A tryptophan lies beside an aspartate on one strand of the target, a DUF2155 domain-containing protein from Rhodobacterales. Together with neighboring strands and a long, alanine-rich loop, they formed the site for a 63-residue minibinder of two helices. All structures here were modeled, and every effect on binding is a prediction drawn from them.

Target sequence: MRILPVVVSAAICGVSAAWAQDALNAPGAIMRGLDAITGKVDQFEISVGETHEFGRLSILLSQCRYLPDNPATNSYAYVRIQDKNSTEVVFDAWMIASAPALSAMDHARYDVWLIRCRTDEVSSNGG

Starting binder: NINDIIYIRYYYRRLREELMRLLQAQAQAGRRGGRRRRRQRRENARIIARIYRKLQRILRLLA

The predicted pose of the binder on its target:
Amino acid sequence: MRILPVVVSAAICGVSAAWAQDALNAPGAIMRGLDAITGKVDQFEISVGETHEFGRLSILLSQCRYLPDNPATNSYAYVRIQDKNSTEVVFDAWMIASAPALSAMDHARYDVWLIRCRTDEVSSNGG
Amino acid sequence: NINDIIYIRYYYRRLREELMRLLQAQAQAGRRGGRRRRRQRRENARIIARIYRKLQRILRLLA
Repeated sequence: MRILPVVVSAAICGVSAAWAQDALNAPGAIMRGLDAITGKVDQFEISVGETHEFGRLSILLSQCRYLPDNPATNSYAYVRIQDKNSTEVVFDAWMIASAPALSAMDHARYDVWLIRCRTDEVSSNGG
Repeated sequence: NINDIIYIRYYYRRLREELMRLLQAQAQAGRRGGRRRRRQRRENARIIARIYRKLQRILRLLA
């Protein structure tokens, strides 16, 4: 009985510490857009609080958060995307740099995805 | 241009990788009948359908 609590506590502490890593706020995001009709790909930066236009889309970045151990992979951006031809918001959620398909805009013409949060420092992990 | 093609091919590969992971997860979820499992299966199915539509559009560009 006494041996089991010690082993369980050690394992839980290790996992909890990894998950408790604080995310940092970034001043902006680096994103890419594809126009599936023209085949054109653009890479662009959006500052937090700014709206960027890509084709018919209006893209508002409200927050970009990242984990400092691997910013190029562990970046998350909250974006709101409006199609200017409609009154409808077509996306309003977090995007995930490491998994662009899990939370993505569904649009007949355009794809937009997060590359990473914009930081002033390049990660040593090459991400 | 050639840089666009490189970025499109990389993005396509990323989408295919995510699709394969979801299909594998969907096969495992289909063996269990819990309510949470059924909701997860429906959510994954919606994501899978979206990825498929994206892949189809990209394949037309690369043809």

Mutations always refer to the binder, and each variant was built on the baseline, the best design up to that point.

D4S+E18D shortened two side chains on the first helix. Asp4 had rested against the target's Lys40 and Val41, while Glu18 lay along target loop residues Ala99 to Leu102. Put simply, the pair was predicted to make the binder stick more tightly, and it became the baseline. Ser4 added a hydrogen bond to the Val41 backbone, and Asp18 kept its bond to the Ala101 backbone but let go of Pro100 and Leu102. The binder's Arg57 also gained a salt bridge to the target's Asp111. The new polar contacts may explain the gain, though neither mutation can claim it alone.

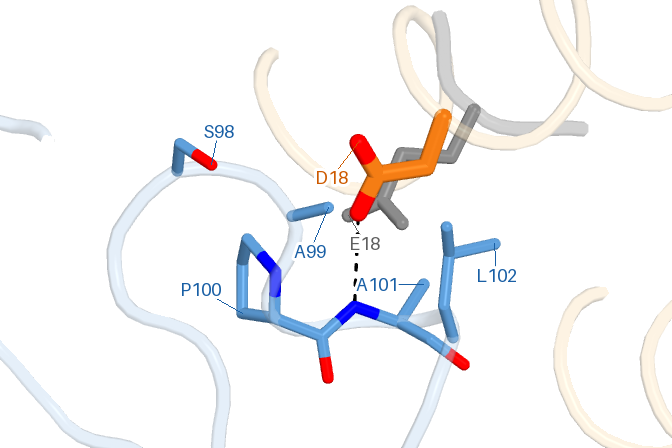
E18D beside target residues Ser98 to Leu102, with the old side chain in gray, the new one in orange and the target in blue. Each close-up shows one of several predicted models, with close polar atoms joined by dashes; the description keeps to bonds found in a majority of the models.

S4I+I51Y replaced the serine bonded to the target's Val41 and, on the second helix, the isoleucine touching its Ala101. When binding was modeled, the result was a large loss, with no reliable docking arrangement. Isoleucine has no hydroxyl to offer the backbone, and tyrosine may have been too bulky for the loop.

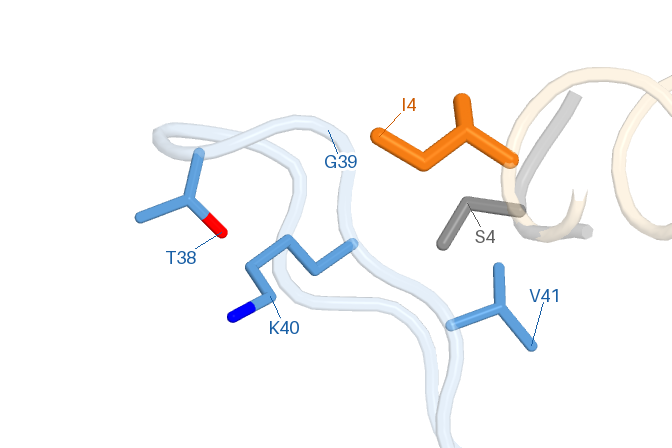
S4I overlaid on the baseline pose, near target residues Thr38 to Val41.

I47F+R50F put aromatic rings in place of Ile47, which touched the target's Leu102, and Arg50, which hydrogen-bonded to the target backbone at Ala101, Leu102 and Ala104. In the prediction, this mutant looked like a long step backward. No convincing complex emerged, plausibly because phenylalanine cannot donate hydrogen bonds to the loop's carbonyls.

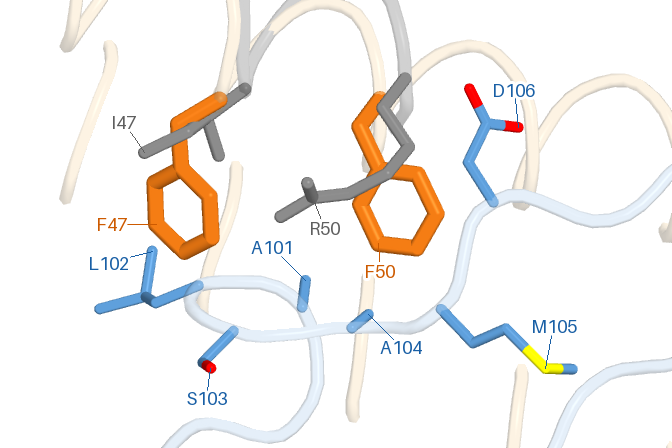
R50F and I47F overlaid on the baseline pose, beside target residues Ala101 to Asp106.

I8M+R14A changed Ile8, which sat against the target's Leu34 and Val41, and Arg14, which touched its Pro100 and bonded to the backbone of Ala97 and Ser98. Predicted affinity was higher, and this variant became the baseline. Met8 retained only Leu34, and Ala14 only Pro100. The contacts do not explain the gain, but Arg14's hydrogen bonds were evidently dispensable here.

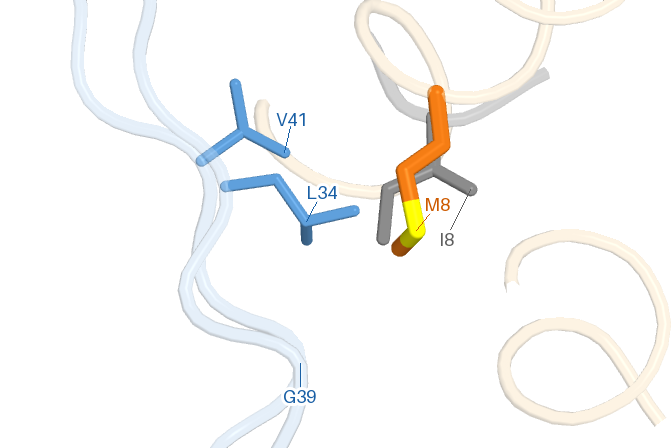
I8M with the target's Leu34, Gly39 and Val41.

E17A+A45N altered one residue on each helix, neither in sustained contact with the target. The mutations left computed affinity about the same, so the baseline stayed. Their replacements also remained clear of the interface.

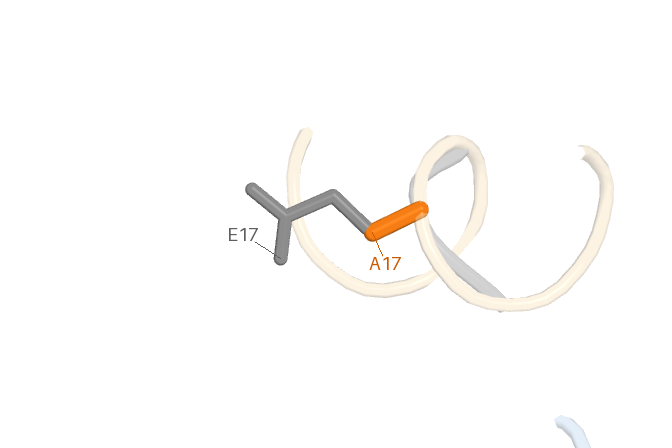
E17A, with no target residue near enough to show.

R9I+R21M exchanged two arginines for hydrophobic residues. Arg9 had no lasting contact, and Arg21 only grazed the target's Ser98. The binder was predicted to stick much as before. Ile9 stayed out of contact and Met21 merely brushed the target's Leu102, suggesting that neither charge contributed much.

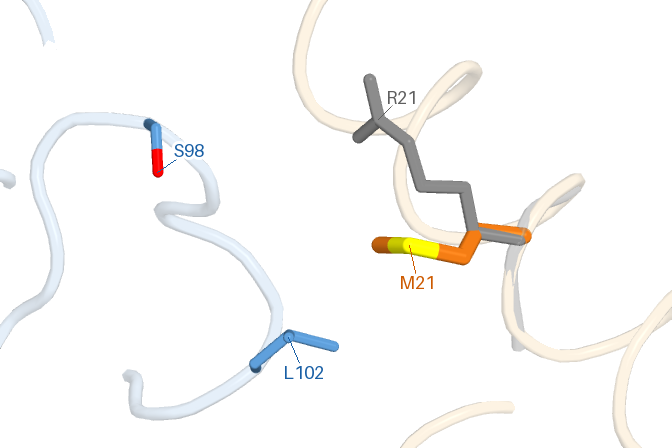
R21M near the target's Ser98 and Leu102.

Q26N+R32E changed Gln26 in the first helix and Arg32 in the binder's connecting loop, both off the interface. Modeled binding came out level with the baseline. Neither new residue engaged the target, which probably explains why even a charge reversal was tolerated.

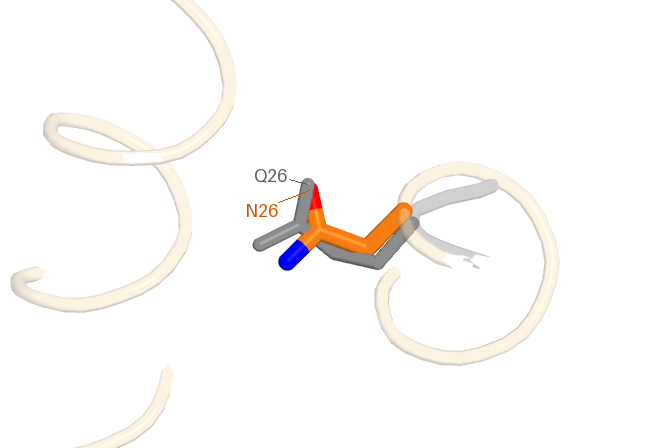
Q26N, with no target residue within drawing range.

D18F+R53K replaced Asp18, bonded to the target's Ala101 backbone, and Arg53, which formed a salt bridge with its Asp106. This mutant looked far worse in the prediction, and the binder could not be placed with confidence. A ring at position 18 would forfeit the hydrogen bond and might crowd the loop, while the shorter lysine might miss Asp106.

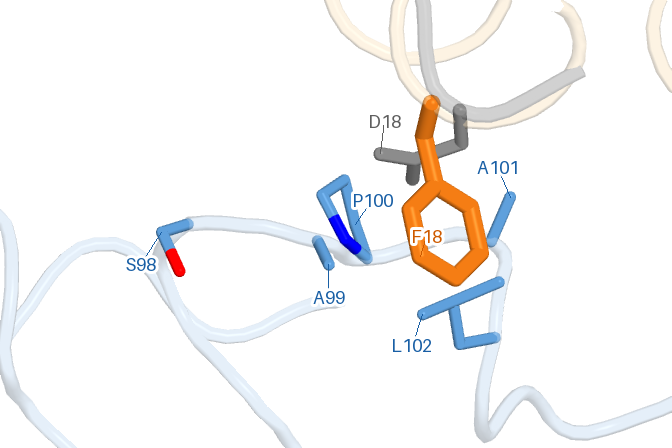
D18F overlaid on the baseline pose, beside target residues Ser98 to Leu102.

S4D+Y11F undid the serine at the target's Val41 and removed the hydroxyl from Tyr11, which lay against the target's Trp113 and hydrogen-bonded to its Asp111. Expected affinity was much lower, with no dependable pose. The starting binder had docked with Asp4, so suspicion fell on the missing hydroxyl, although it was not tested alone.

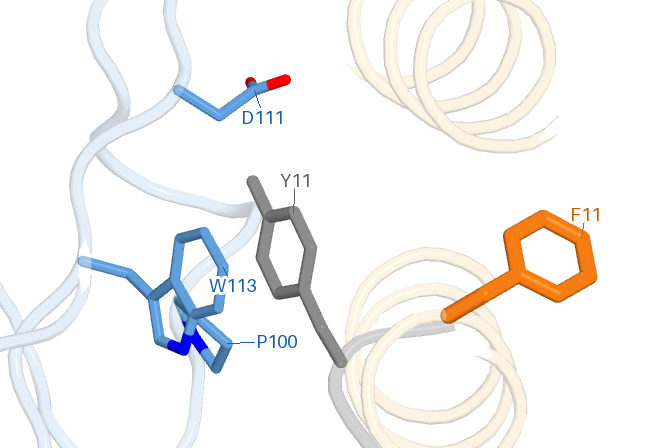
Y11F overlaid on the baseline pose, with the target's Pro100, Asp111 and Trp113.

Y11A+I47L removed that tyrosine's ring altogether and swapped Ile47, by then only skimming the target's Ala101 and Leu102, for its isomer. The mutations severely compromised predicted affinity, leaving no credible complex. Alanine could presumably neither cover Trp113 nor reach Asp111.

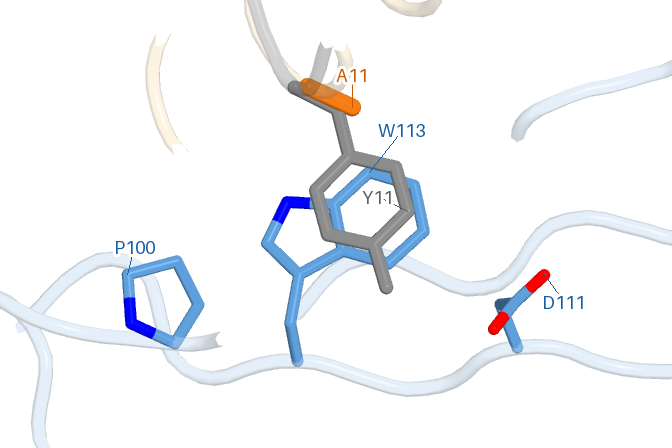
Y11A overlaid on the baseline pose, with the target's Pro100, Asp111 and Trp113.

M8G+Y11D took away the methionine on the target's Leu34 and the tyrosine on its Trp113 and Asp111. Put simply, the binder was predicted to stick far less tightly, and its placement was uncertain. Glycine offers no side chain and tends to destabilize helices, while an aspartate at position 11 could repel Asp111.

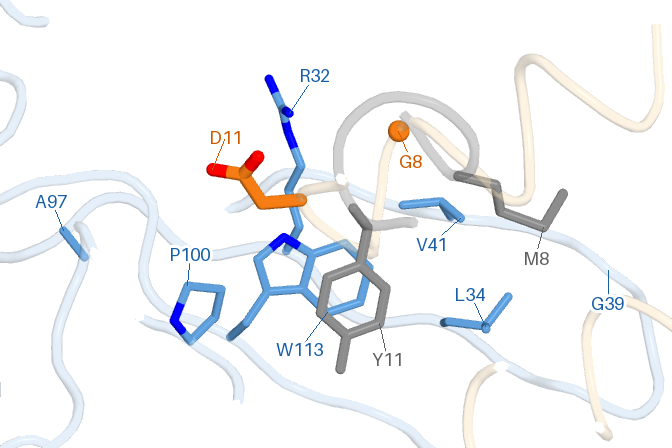
Y11D and M8G overlaid on the baseline pose, with target residues including Leu34, Val41 and Trp113.

Y7L+L15I changed Tyr7, which lay against the target's Arg32 and Val41, and Leu15, which touched its Ala101. Computed binding showed a heavy loss, and no trustworthy pose was found. Leucine may have been a poor substitute for a flat ring against arginine, or isoleucine's branch near the backbone may have fitted badly.

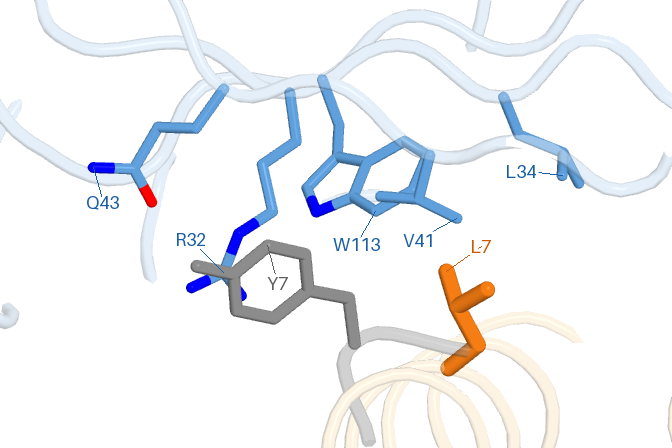
Y7L among the target's Arg32, Leu34, Val41, Gln43 and Trp113.

S4N+R57Y replaced the serine at the target's Val41 along with Arg57, which paired with its Asp111 and bonded to the backbone of His107, Ala108 and Tyr110. The mutant looked like a major setback in the model. Asn4 still bonded to Val41 and added the target's Gly39. Tyr57 touched the target's Leu34 and Ala36 and hydrogen-bonded to Asp111, but the salt bridge and backbone bonds were gone, which was the likelier cost.

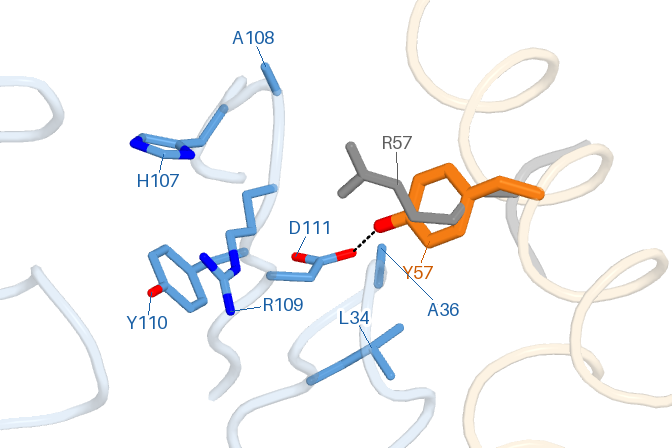
R57Y with the target's Leu34, Ala36 and His107 to Asp111.

I47L+R53K made conservative swaps at Ile47, on the fringe of the target's Ala101 and Leu102, and Arg53, the partner of its Asp106. Predicted affinity was lower. Leu47 settled against Leu102, but Lys53 made no lasting contact, and the binder's Tyr11 and Arg50 lost their bonds to Asp111 and Ala101, respectively. Positive charge alone was apparently not enough to hold Asp106.

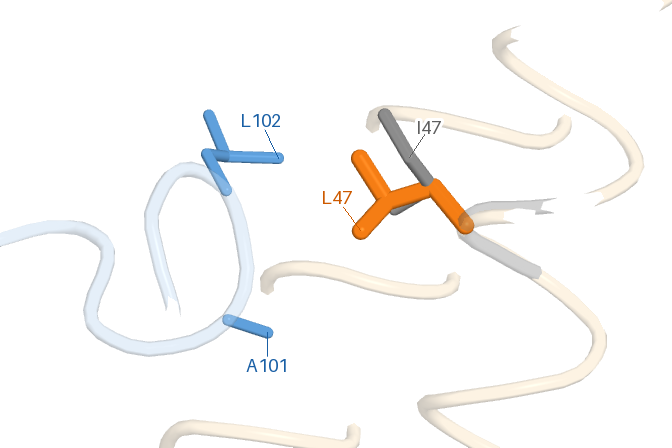
I47L near the target's Ala101 and Leu102, with the baseline laid onto the new pose.

I47F+R50M enlarged that same fringe residue and replaced Arg50, the hydrogen-bond donor to the target loop, with an uncharged chain. The mutations sharply reduced modeled affinity. The binder moved to a different pose, with Phe47 against the target's Ala23, Arg65, Tyr76 and Trp94, and Met50 also on Trp94. Losing the arginine probably released the loop, but both variants lacking it also carried Phe47.

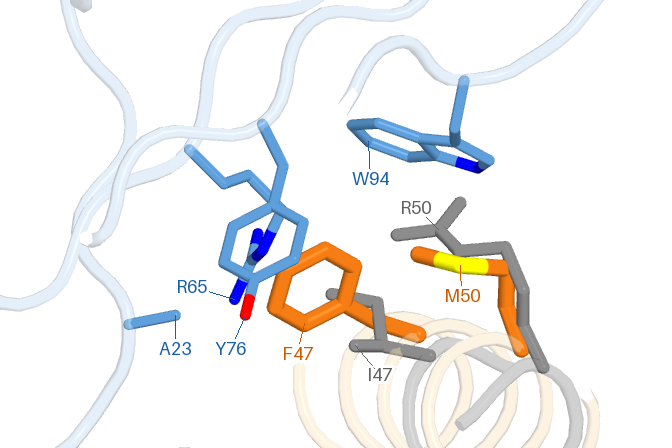
R50M and I47F near the target's Ala23, Arg65, Tyr76 and Trp94, with the baseline laid onto the new pose.

R21M+I51V changed Arg21, at the edge of the target's Ser98, and trimmed Ile51, which touched its Ala101. The binder was expected to stick about as well as before, and the baseline was kept. Val51 still reached Ala101, while Met21 had no persistent contact. The binder's Tyr11 lost its hydrogen bond to Asp111 without evident cost, a reason for caution in blaming the hydroxyl for the earlier S4D+Y11F result.

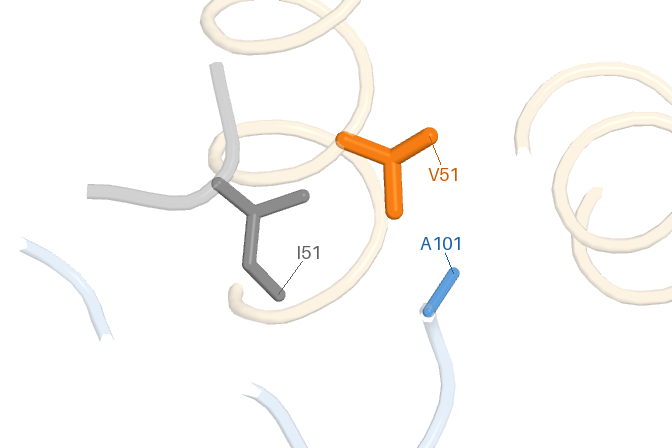
I51V beside the target's Ala101.

R53M+K54V neutralized Arg53, paired with the target's Asp106, and Lys54, which paired with its Asp111 and bonded to the Met105 backbone. Predicted binding fell far below the baseline, with no well-defined complex. Hydrophobic side chains probably left both aspartates short of partners.

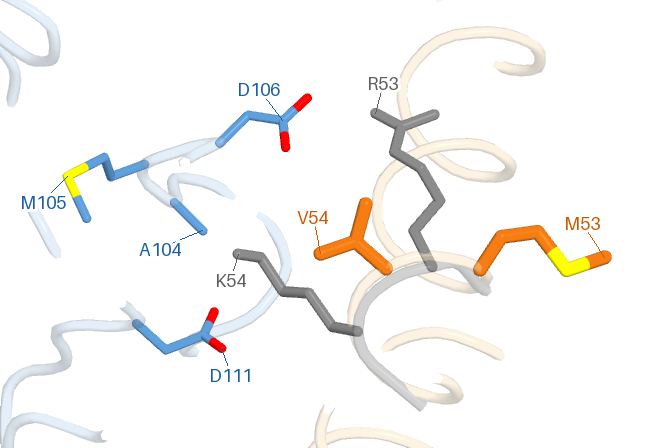
K54V and R53M overlaid on the baseline pose, with the target's Ala104, Met105, Asp106 and Asp111.

Y11R+R53Y traded residue types between Tyr11, on the target's Trp113 and Asp111, and Arg53, on its Asp106. The mutant looked much weaker in the prediction. Arg11 touched Trp113 and formed a salt bridge with Asp111, but Tyr53 abandoned Asp106 and only grazed the target's His107 and Ala108. The binder's Arg50 and Arg57 also lost some backbone bonding. Another positive charge at Asp111, already served by Lys54 and Arg57, seemingly could not compensate.

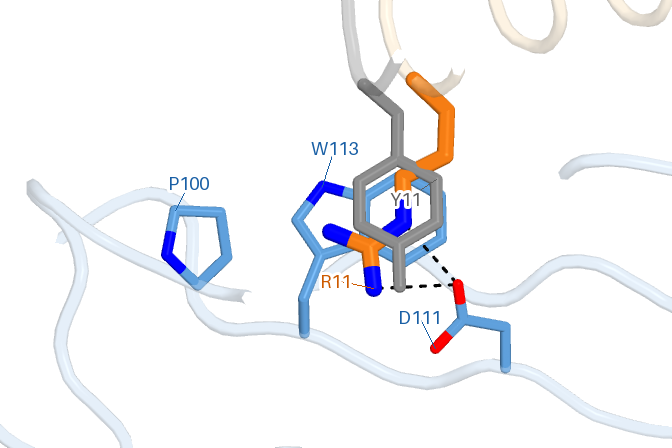
Y11R with the target's Pro100, Asp111 and Trp113.

I51Y+R53K enlarged the residue facing the target's Ala101 and shortened the one paired with its Asp106. Computed affinity was far lower, and no stable placement was identified. Lys53 had still permitted docking alongside Leu47, whereas neither Tyr51 variant docked convincingly, which pointed to crowding at Ala101.

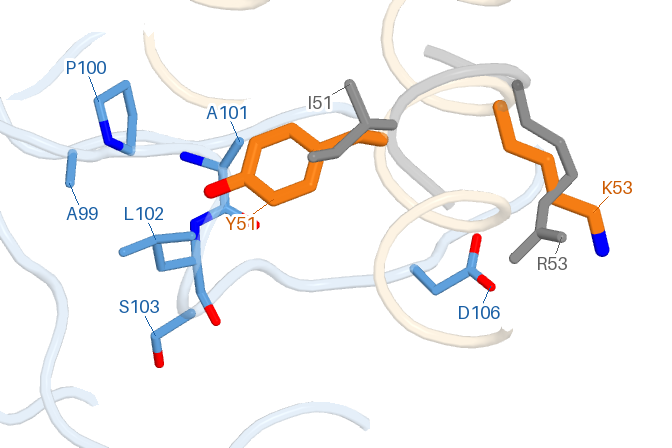
I51Y and R53K overlaid on the baseline pose, with target residues Ala99 to Ser103 and Asp106.

The best design overall therefore carried D4S+I8M+R14A+E18D. It was predicted to bind far better than the starting binder, with a confidently modeled interface.

Final binder: NINSIIYMRYYYRALREDLMRLLQAQAQAGRRGGRRRRRQRRENARIIARIYRKLQRILRLLA

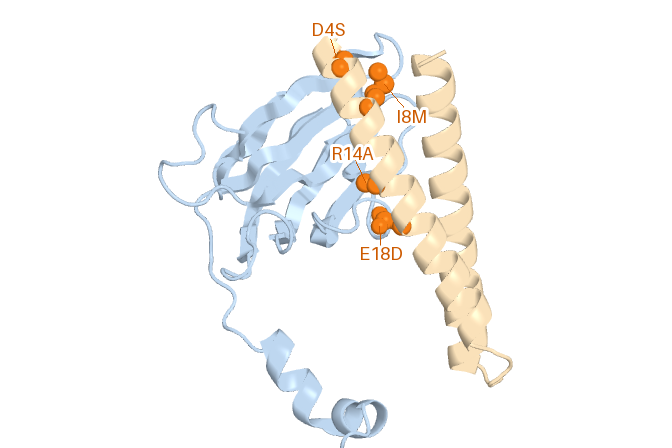
The final complex, with the target in pale blue, the binder in pale orange and side chains that differ from the start as orange spheres.

Although the mutations all came in pairs, the predictions favored a consistent chemistry. The target's long loop and its aspartates called for long, basic side chains on the binder's second helix: Arg50 for the backbone around Ala101 to Ala104, Arg53 for Asp106, and Lys54 and Arg57 for Asp111 and nearby backbone. On the first helix, the models favored Tyr7 against the target's Arg32 and Val41, and Tyr11 against its Trp113 and Asp111. Short polar residues, Ser4 and Asp18, suited the target backbone at Val41 and Ala101.

Modest hydrophobic side chains completed the predicted fit, with the binder's Met8 and Leu61 on the target's Leu34, Ala14 on its Pro100, and Leu15 and Ile51 or Val51 on its Ala101. Binder positions 9, 17, 21, 26, 32 and 45 tolerated the changes tried. The predictions argued against replacing either interface tyrosine, placing rings at positions 18, 47 or 51, or giving up the basic side chains, including swapping Arg53 for lysine.